# Mutating a minibinder against a DUF1413 domain-containing protein

The starting design was an 85-residue minibinder that laid two helices against its target, a DUF1413 domain-containing protein.

Target sequence: MCKKSYCFLLLKRRACGVAFNLAIGKDFTFNDLNLASNVTCSTDVQQDVGRWFAYFVKNTPSVPFVIIGKNSNGNLVYRKTGPNPMRHKSNWKGGNN

Starting design: MIELNLTKEQAEELKRKLSEFIIELATEMVEAGEGEEGERIYRRFNAATELVFIVNAQYFGFDYKEEDLTENEEEAEKIIKELMQ

The predicted pose of the binder on its target:
């Protein structure tokens, strides 16, 4: 059984951090996240995390990202569409009226 | 590998709840930063994102080959229990 490498897990964490901290309206590719993460991982690991990120965006409703297309290199292009979602929507807190 | 033993209806509900939970964890992870608290939240976030893959593979016909939940199996079971009580 193959374990996830430390590099995979760290890049995944850092890339998510970069993505969620982007300004609303920003377009980006996974490579933009990879470069901003400041983590050196093999090309295979980078590709694995990139595939994970695409799947994450496609399969996690309420993420503040959409896939808007592919660039000339065939890489998915994402857009930050809104603010980060509020914590714990089913037991609402942190939002005041 | 975790065996879920859910109905398809239960799997749909778990997937929806996981999606909300994952986003909450991601927000908390970013706010916590590096350190023990951030690492604790990240472990839960990682387990939750892998569970979505497993649910999709087992119940919704997606082709997912990554099964590396062995180290996160206890956390994944806790998450399922918390979400599907």

Binder helix 1 ran along target F20, F56 and two loop segments, T60 to V63 and P85 to R87. Helix 2 faced the target's helices around K12, C16, W52 and Y55. Near the turn between the binder's helices, E34 and E39 formed salt bridges with target R14 and R13, respectively. All structures and changes in binding described here were computed, and none was measured.

## Helix 2 beside target L9, K12 and R13

The first design carried Y42F. The binder's tyrosine had rested against target R13 and hydrogen-bonded to the backbone of L9. The mutation was predicted to be helpful, and this design became the current lead. F42 lay against target L9, K12 and R13. Lysine and arginine have long hydrocarbon stems, so a plain aromatic ring may have suited this site well enough to outweigh the lost hydrogen bond.

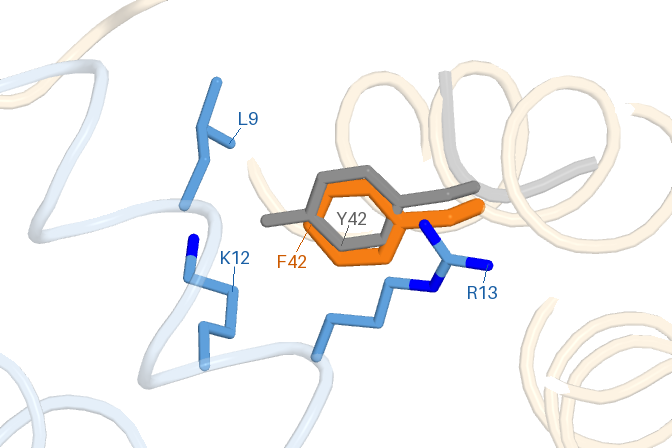
Y42F with target L9, K12 and R13, showing the old side chain in gray, the new one in orange and target residues in blue. Here and below, any dashes link polar atoms that lie close in one sampled model; the discussion ignores those that don't recur across predictions.

## Helix 1 and its target neighbours

T27Q replaced a binder threonine that hydrogen-bonded to the backbone of target P85. The modelled interaction got weaker, and T27 was kept. Glutamine still touched P85 but made no hydrogen bond, probably because its polar group reached too far for such a close partner.

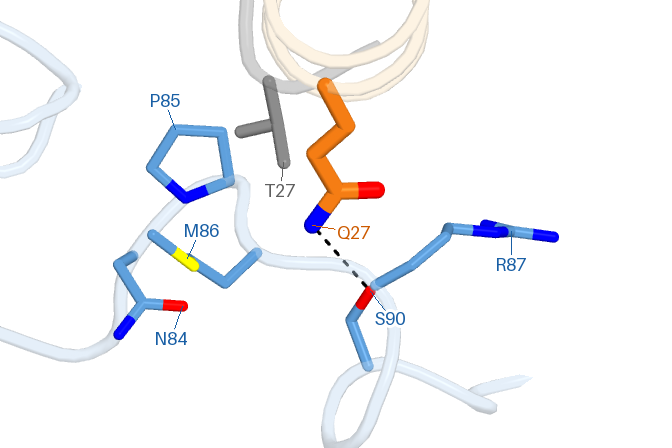
T27Q with target N84, P85, M86, R87 and S90.

Binder S19 sat against target T60 and P61, and S19G removed its side chain. This was predicted to be harmless, though it offered no gain, so the current lead stood. Glycine only grazed P61, suggesting that the serine's contacts contributed little in this design.

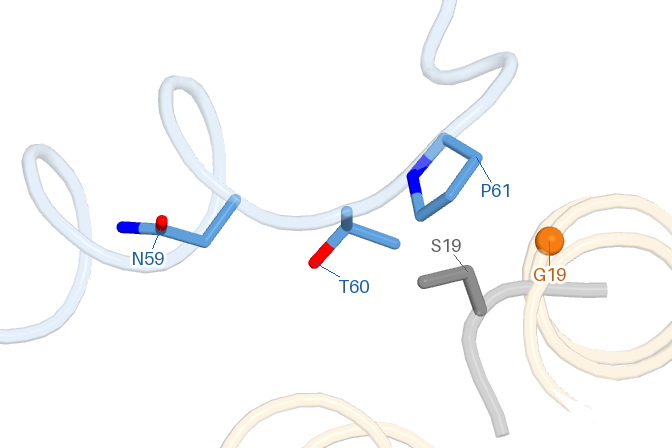
S19G beside target N59, T60 and P61.

M29E put an acid in place of a binder methionine that lightly brushed target R13 and C16. The prediction was that it would be very harmful, and it was dropped. The variant could not be placed reliably on the target, so no new contacts were available to explain the result. One possibility is that methionine supported the binder's own fold in a way that a charged residue could not.

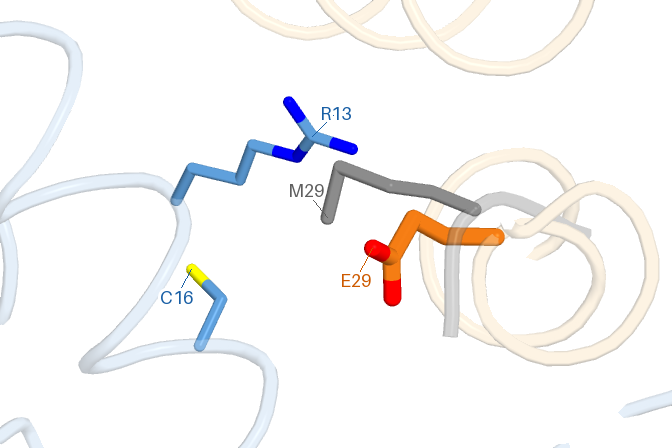
M29E laid onto the earlier design's pose, with target R13 and C16.

The next mutation, I22M, changed a binder residue nestled against target F56 and T60. Predicted binding weakened, and isoleucine stayed. Methionine kept the contact with T60 but lost F56. Both side chains are hydrophobic, so the difference probably lay in shape, with the stiffer, branched isoleucine meeting the aromatic ring better.

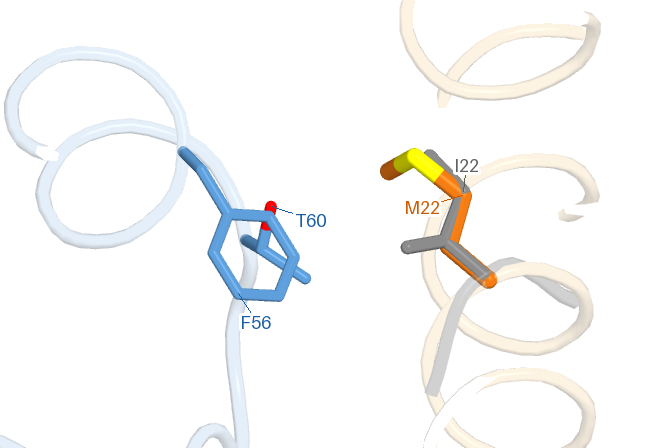
I22M with target F56 and T60.

One position along, I23V shortened a binder side chain that touched target T60, S62, V63 and P85. The modelled interaction got stronger, and V23 joined F42 in the current lead. Valine gave up T60 and retained the other partners. Elsewhere, binder S19 gained hydrogen bonds to target S62, E24 reached target M86, and binder K65 and D68 no longer sat near like charges, although V30 lost target F20. The smaller residue may have let helix 1 settle more comfortably against the loops.

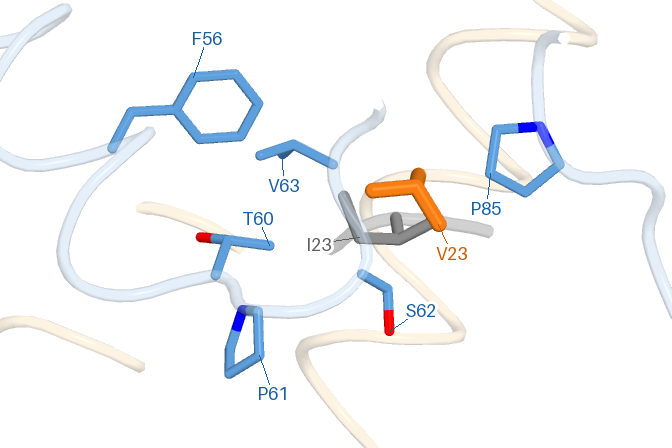
I23V among target F56, T60, P61, S62, V63 and P85.

## Helix 2 at the aromatic patch

Binder F45 lay against target C16, W52 and F56, and F45V exchanged its ring for a short, branched side chain. The mutation was predicted to be harmful and was not carried forward. Valine made no lasting contact with the target. Binder F42 also lost target L9, and T49 lost F56, while binder V52 picked up target N59. Reaching this hydrophobic patch seemed to take more bulk than valine offered.

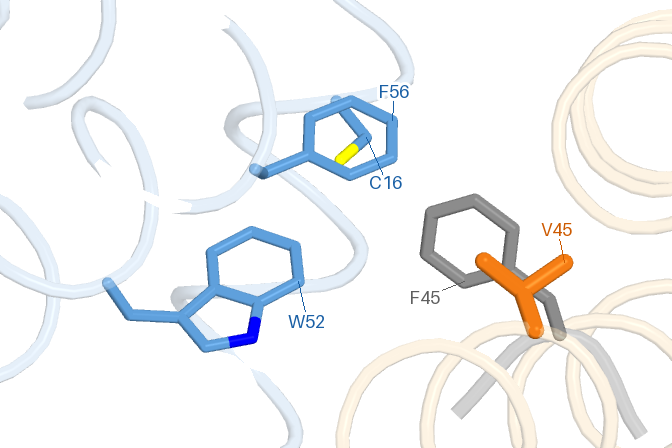
F45V facing target C16, W52 and F56.

## Polar and charged positions around the interface

One design combined E20R and E31R. Binder E20 had only skimmed target S62, and E31 had no persistent partner in the current lead. Together the mutations were predicted to be helpful, and both were adopted. R20 hydrogen-bonded to the backbone of target M86, and R31 made glancing contact with the same residue. The reach of arginine or the change in the binder's surface charge may have helped, but neither mutation was tried alone, so the gain could not be assigned.

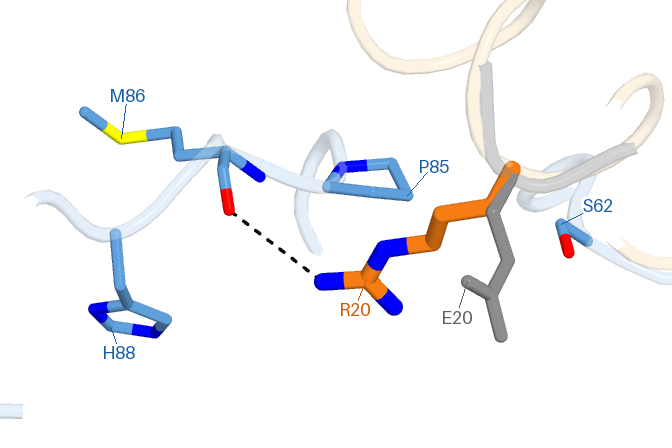
E20R with target S62, P85, M86 and H88.

E24D and K65A also came as a pair. Binder E24 had leaned on target M86 and R87, while K65, in a binder loop, formed a salt bridge with target D48 and sat near the like charge of R51. The modelled interaction weakened, leaving the current lead in place. D24 scarcely reached target P85 and R87, A65 had no regular contact, and binder R20 lost its hydrogen bond to M86. The shorter acid, the missing salt bridge or both could have been responsible.

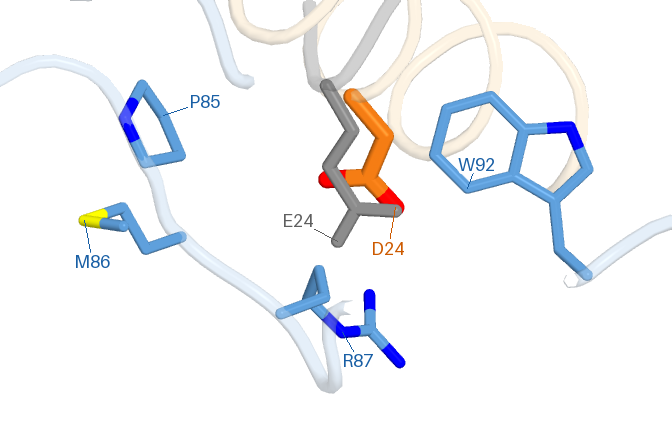
E24D with target P85, M86, R87 and W92.

S19D changed a binder serine that by now hydrogen-bonded to both the side chain and the backbone of target S62. Predicted binding strengthened, making this design the current lead. Aspartate preserved those bonds and also fitted against T60, P61 and S62. Binder I22 regained target T60, V30 regained F20, and N56 bonded to N59, although R20 lost its bond to M86. Since glycine had been tolerated earlier, this position seemed to be one where a side chain was optional but a larger hydrogen-bond acceptor could add something.

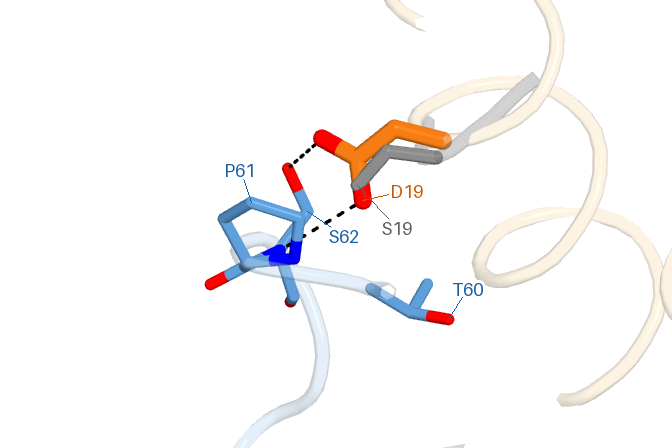
S19D beside target T60, P61 and S62.

In that lead, binder K65 still lay near the positive charge of target R51, and K65D reversed its sign. The modelled interaction was essentially unchanged, so lysine remained. Aspartate made only marginal contact with R51. The repulsion was probably minor, as it often is between flexible side chains exposed to water.

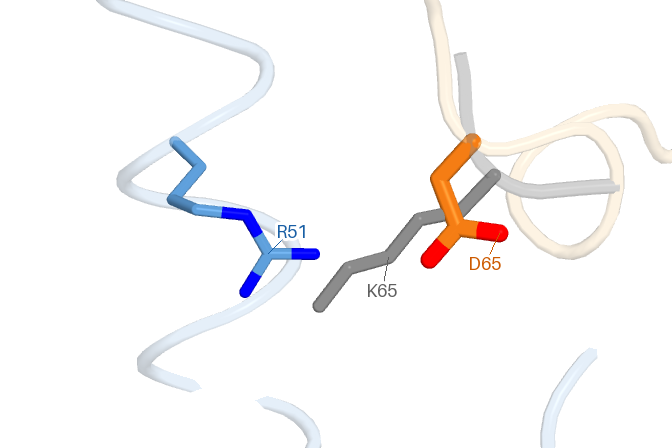
K65D near target R51.

## Helix 1 near target F20 and P85

T27F placed a large ring where the binder's threonine had touched target N84 and P85 and hydrogen-bonded to the P85 backbone. It was predicted to be harmful and was set aside. Phenylalanine contacted only N84, and binder E24 came away from target M86. Glutamine and phenylalanine had both forfeited the same hydrogen bond, which pointed to the value of a short side chain bearing a hydroxyl.

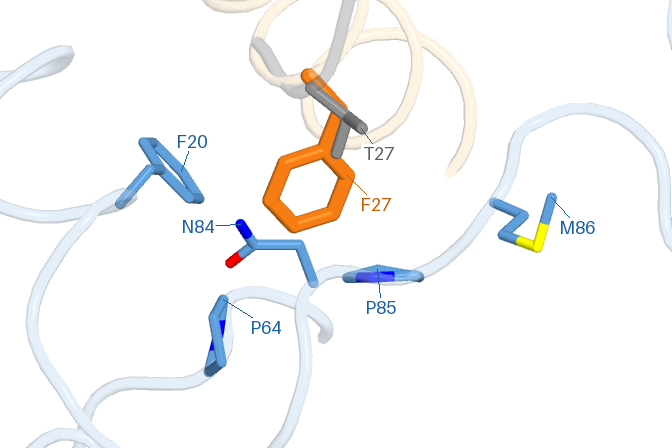
T27F with target F20, P64, N84, P85 and M86.

Binder V30 rested on the ring of target F20 before the mutation V30D. The modelled interaction got much weaker, and valine was retained. Aspartate hydrogen-bonded to target N21 instead, and binder E34 lost its backbone hydrogen bond to target R13. The new bond probably could not repay the loss of hydrophobic contact and the cost of drawing a charge out of water.

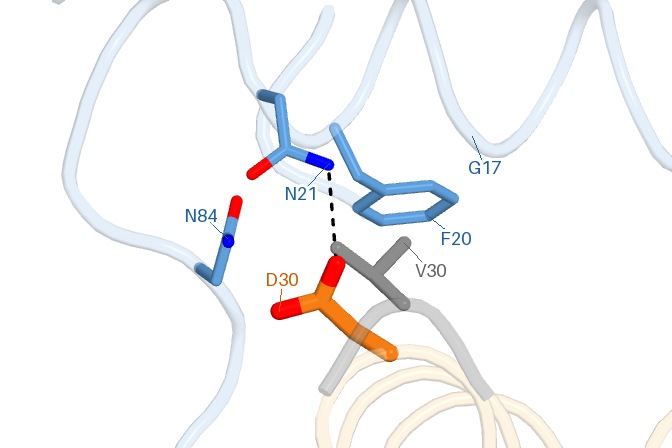
V30D with target G17, F20, N21 and N84.

## Around target Y55 and F56

N56D introduced a charge into binder helix 2, where asparagine hydrogen-bonded to target Y55 and N59. The change was predicted to be harmless, but it did not displace the current lead. Aspartate held on to Y55 and lost N59, and binder I22 slipped off target T60. The bond to N59 appeared to be dispensable when the side chain kept its size and its other partner.

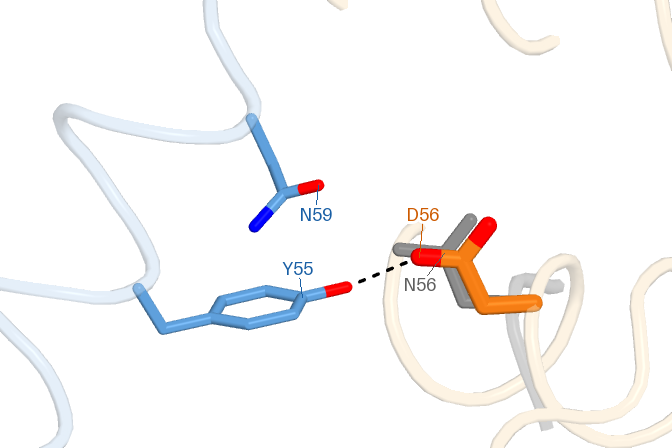
N56D facing target Y55 and N59.

With I22K, a lysine replaced the binder isoleucine lying against target F56 and T60. Predicted binding fell sharply, and the mutation was discarded. Lysine found no stable partner, and the binder shifted on the target, separating binder V30 from F20, G33 from R13 and N56 from N59. Taken with I22M, this suggested that a well-fitted hydrophobic contact with F56 helped hold the whole binder in position.

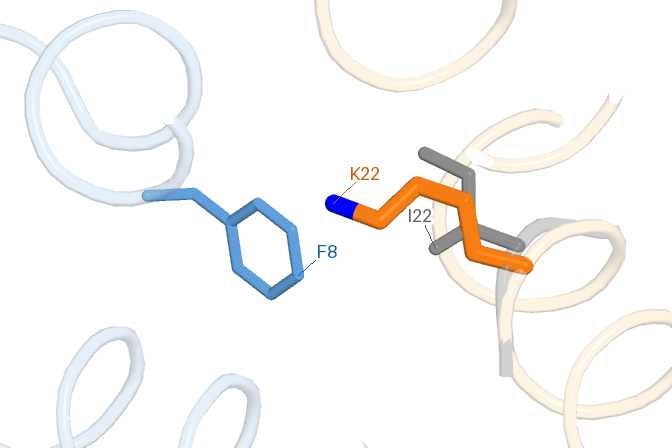
I22K with the old binder laid onto the new pose, showing target F8.

## The binder loop near target K4

E67Q neutralized a binder glutamate that had only fleeting contact with target K4. The modelled interaction stayed about as strong, and the current lead was kept. Glutamine had no consistent target contact, in keeping with a peripheral position. Binder V30 also lost target F20 without an evident penalty, hinting that V30D had suffered from more than the loss of that contact.

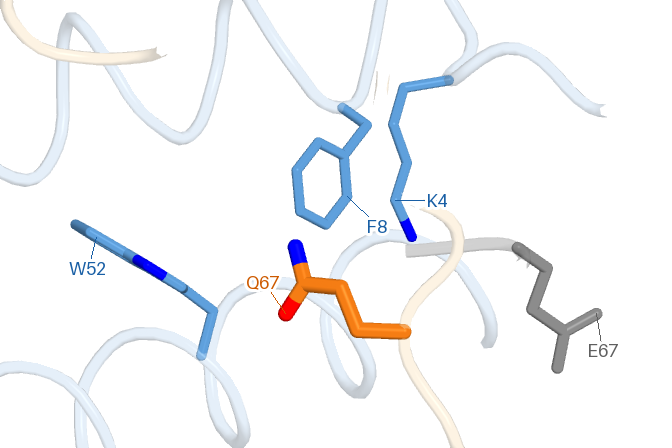
E67Q with the old binder laid onto the new pose, showing target K4, F8 and W52.

## The whole interface

The best design overall carried S19D, E20R, I23V, E31R and Y42F. Its predicted binding was far stronger than that of the starting design, and its interface was modelled with confidence.

Final design: MIELNLTKEQAEELKRKLDRFIVELATEMVRAGEGEEGERIFRRFNAATELVFIVNAQYFGFDYKEEDLTENEEEAEKIIKELMQ

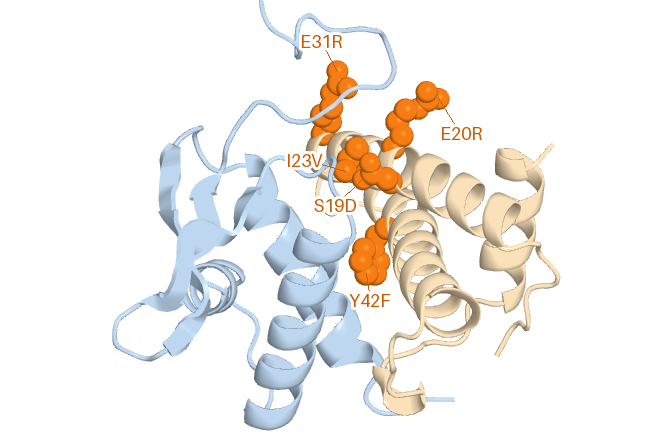
The final complex, with the target in pale blue, the binder in pale orange and side chains that differ from the start as orange spheres.

Against this target, the predictions favor closely fitted hydrophobic side chains. On the binder, that means isoleucine at 22 against target F56, a small valine at 23 against V63 and P85, and a nonpolar residue at 30 beside F20. Phenylalanine is favored at binder position 42, along target L9, K12 and R13, and at 45, against C16, W52 and F56.

At the target's loops, the predictions favor short hydrogen-bonding side chains: binder D19 for target S62, and T27 for the backbone of P85. Arginines at 20 and 31 are supported only as a pair. Binder E28, E34 and E39 formed salt bridges with target arginines, and N46 and T49 hydrogen-bonded to target K12, but these positions were never varied. Positions 56, 65 and 67 each tolerated a change of charge.

Above all, the predictions argue against charge at the binder's hydrophobic positions, as in I22K, M29E and V30D. They also disfavor methionine at 22, a larger residue at 27, a small one at 45, and the combination of E24D with K65A.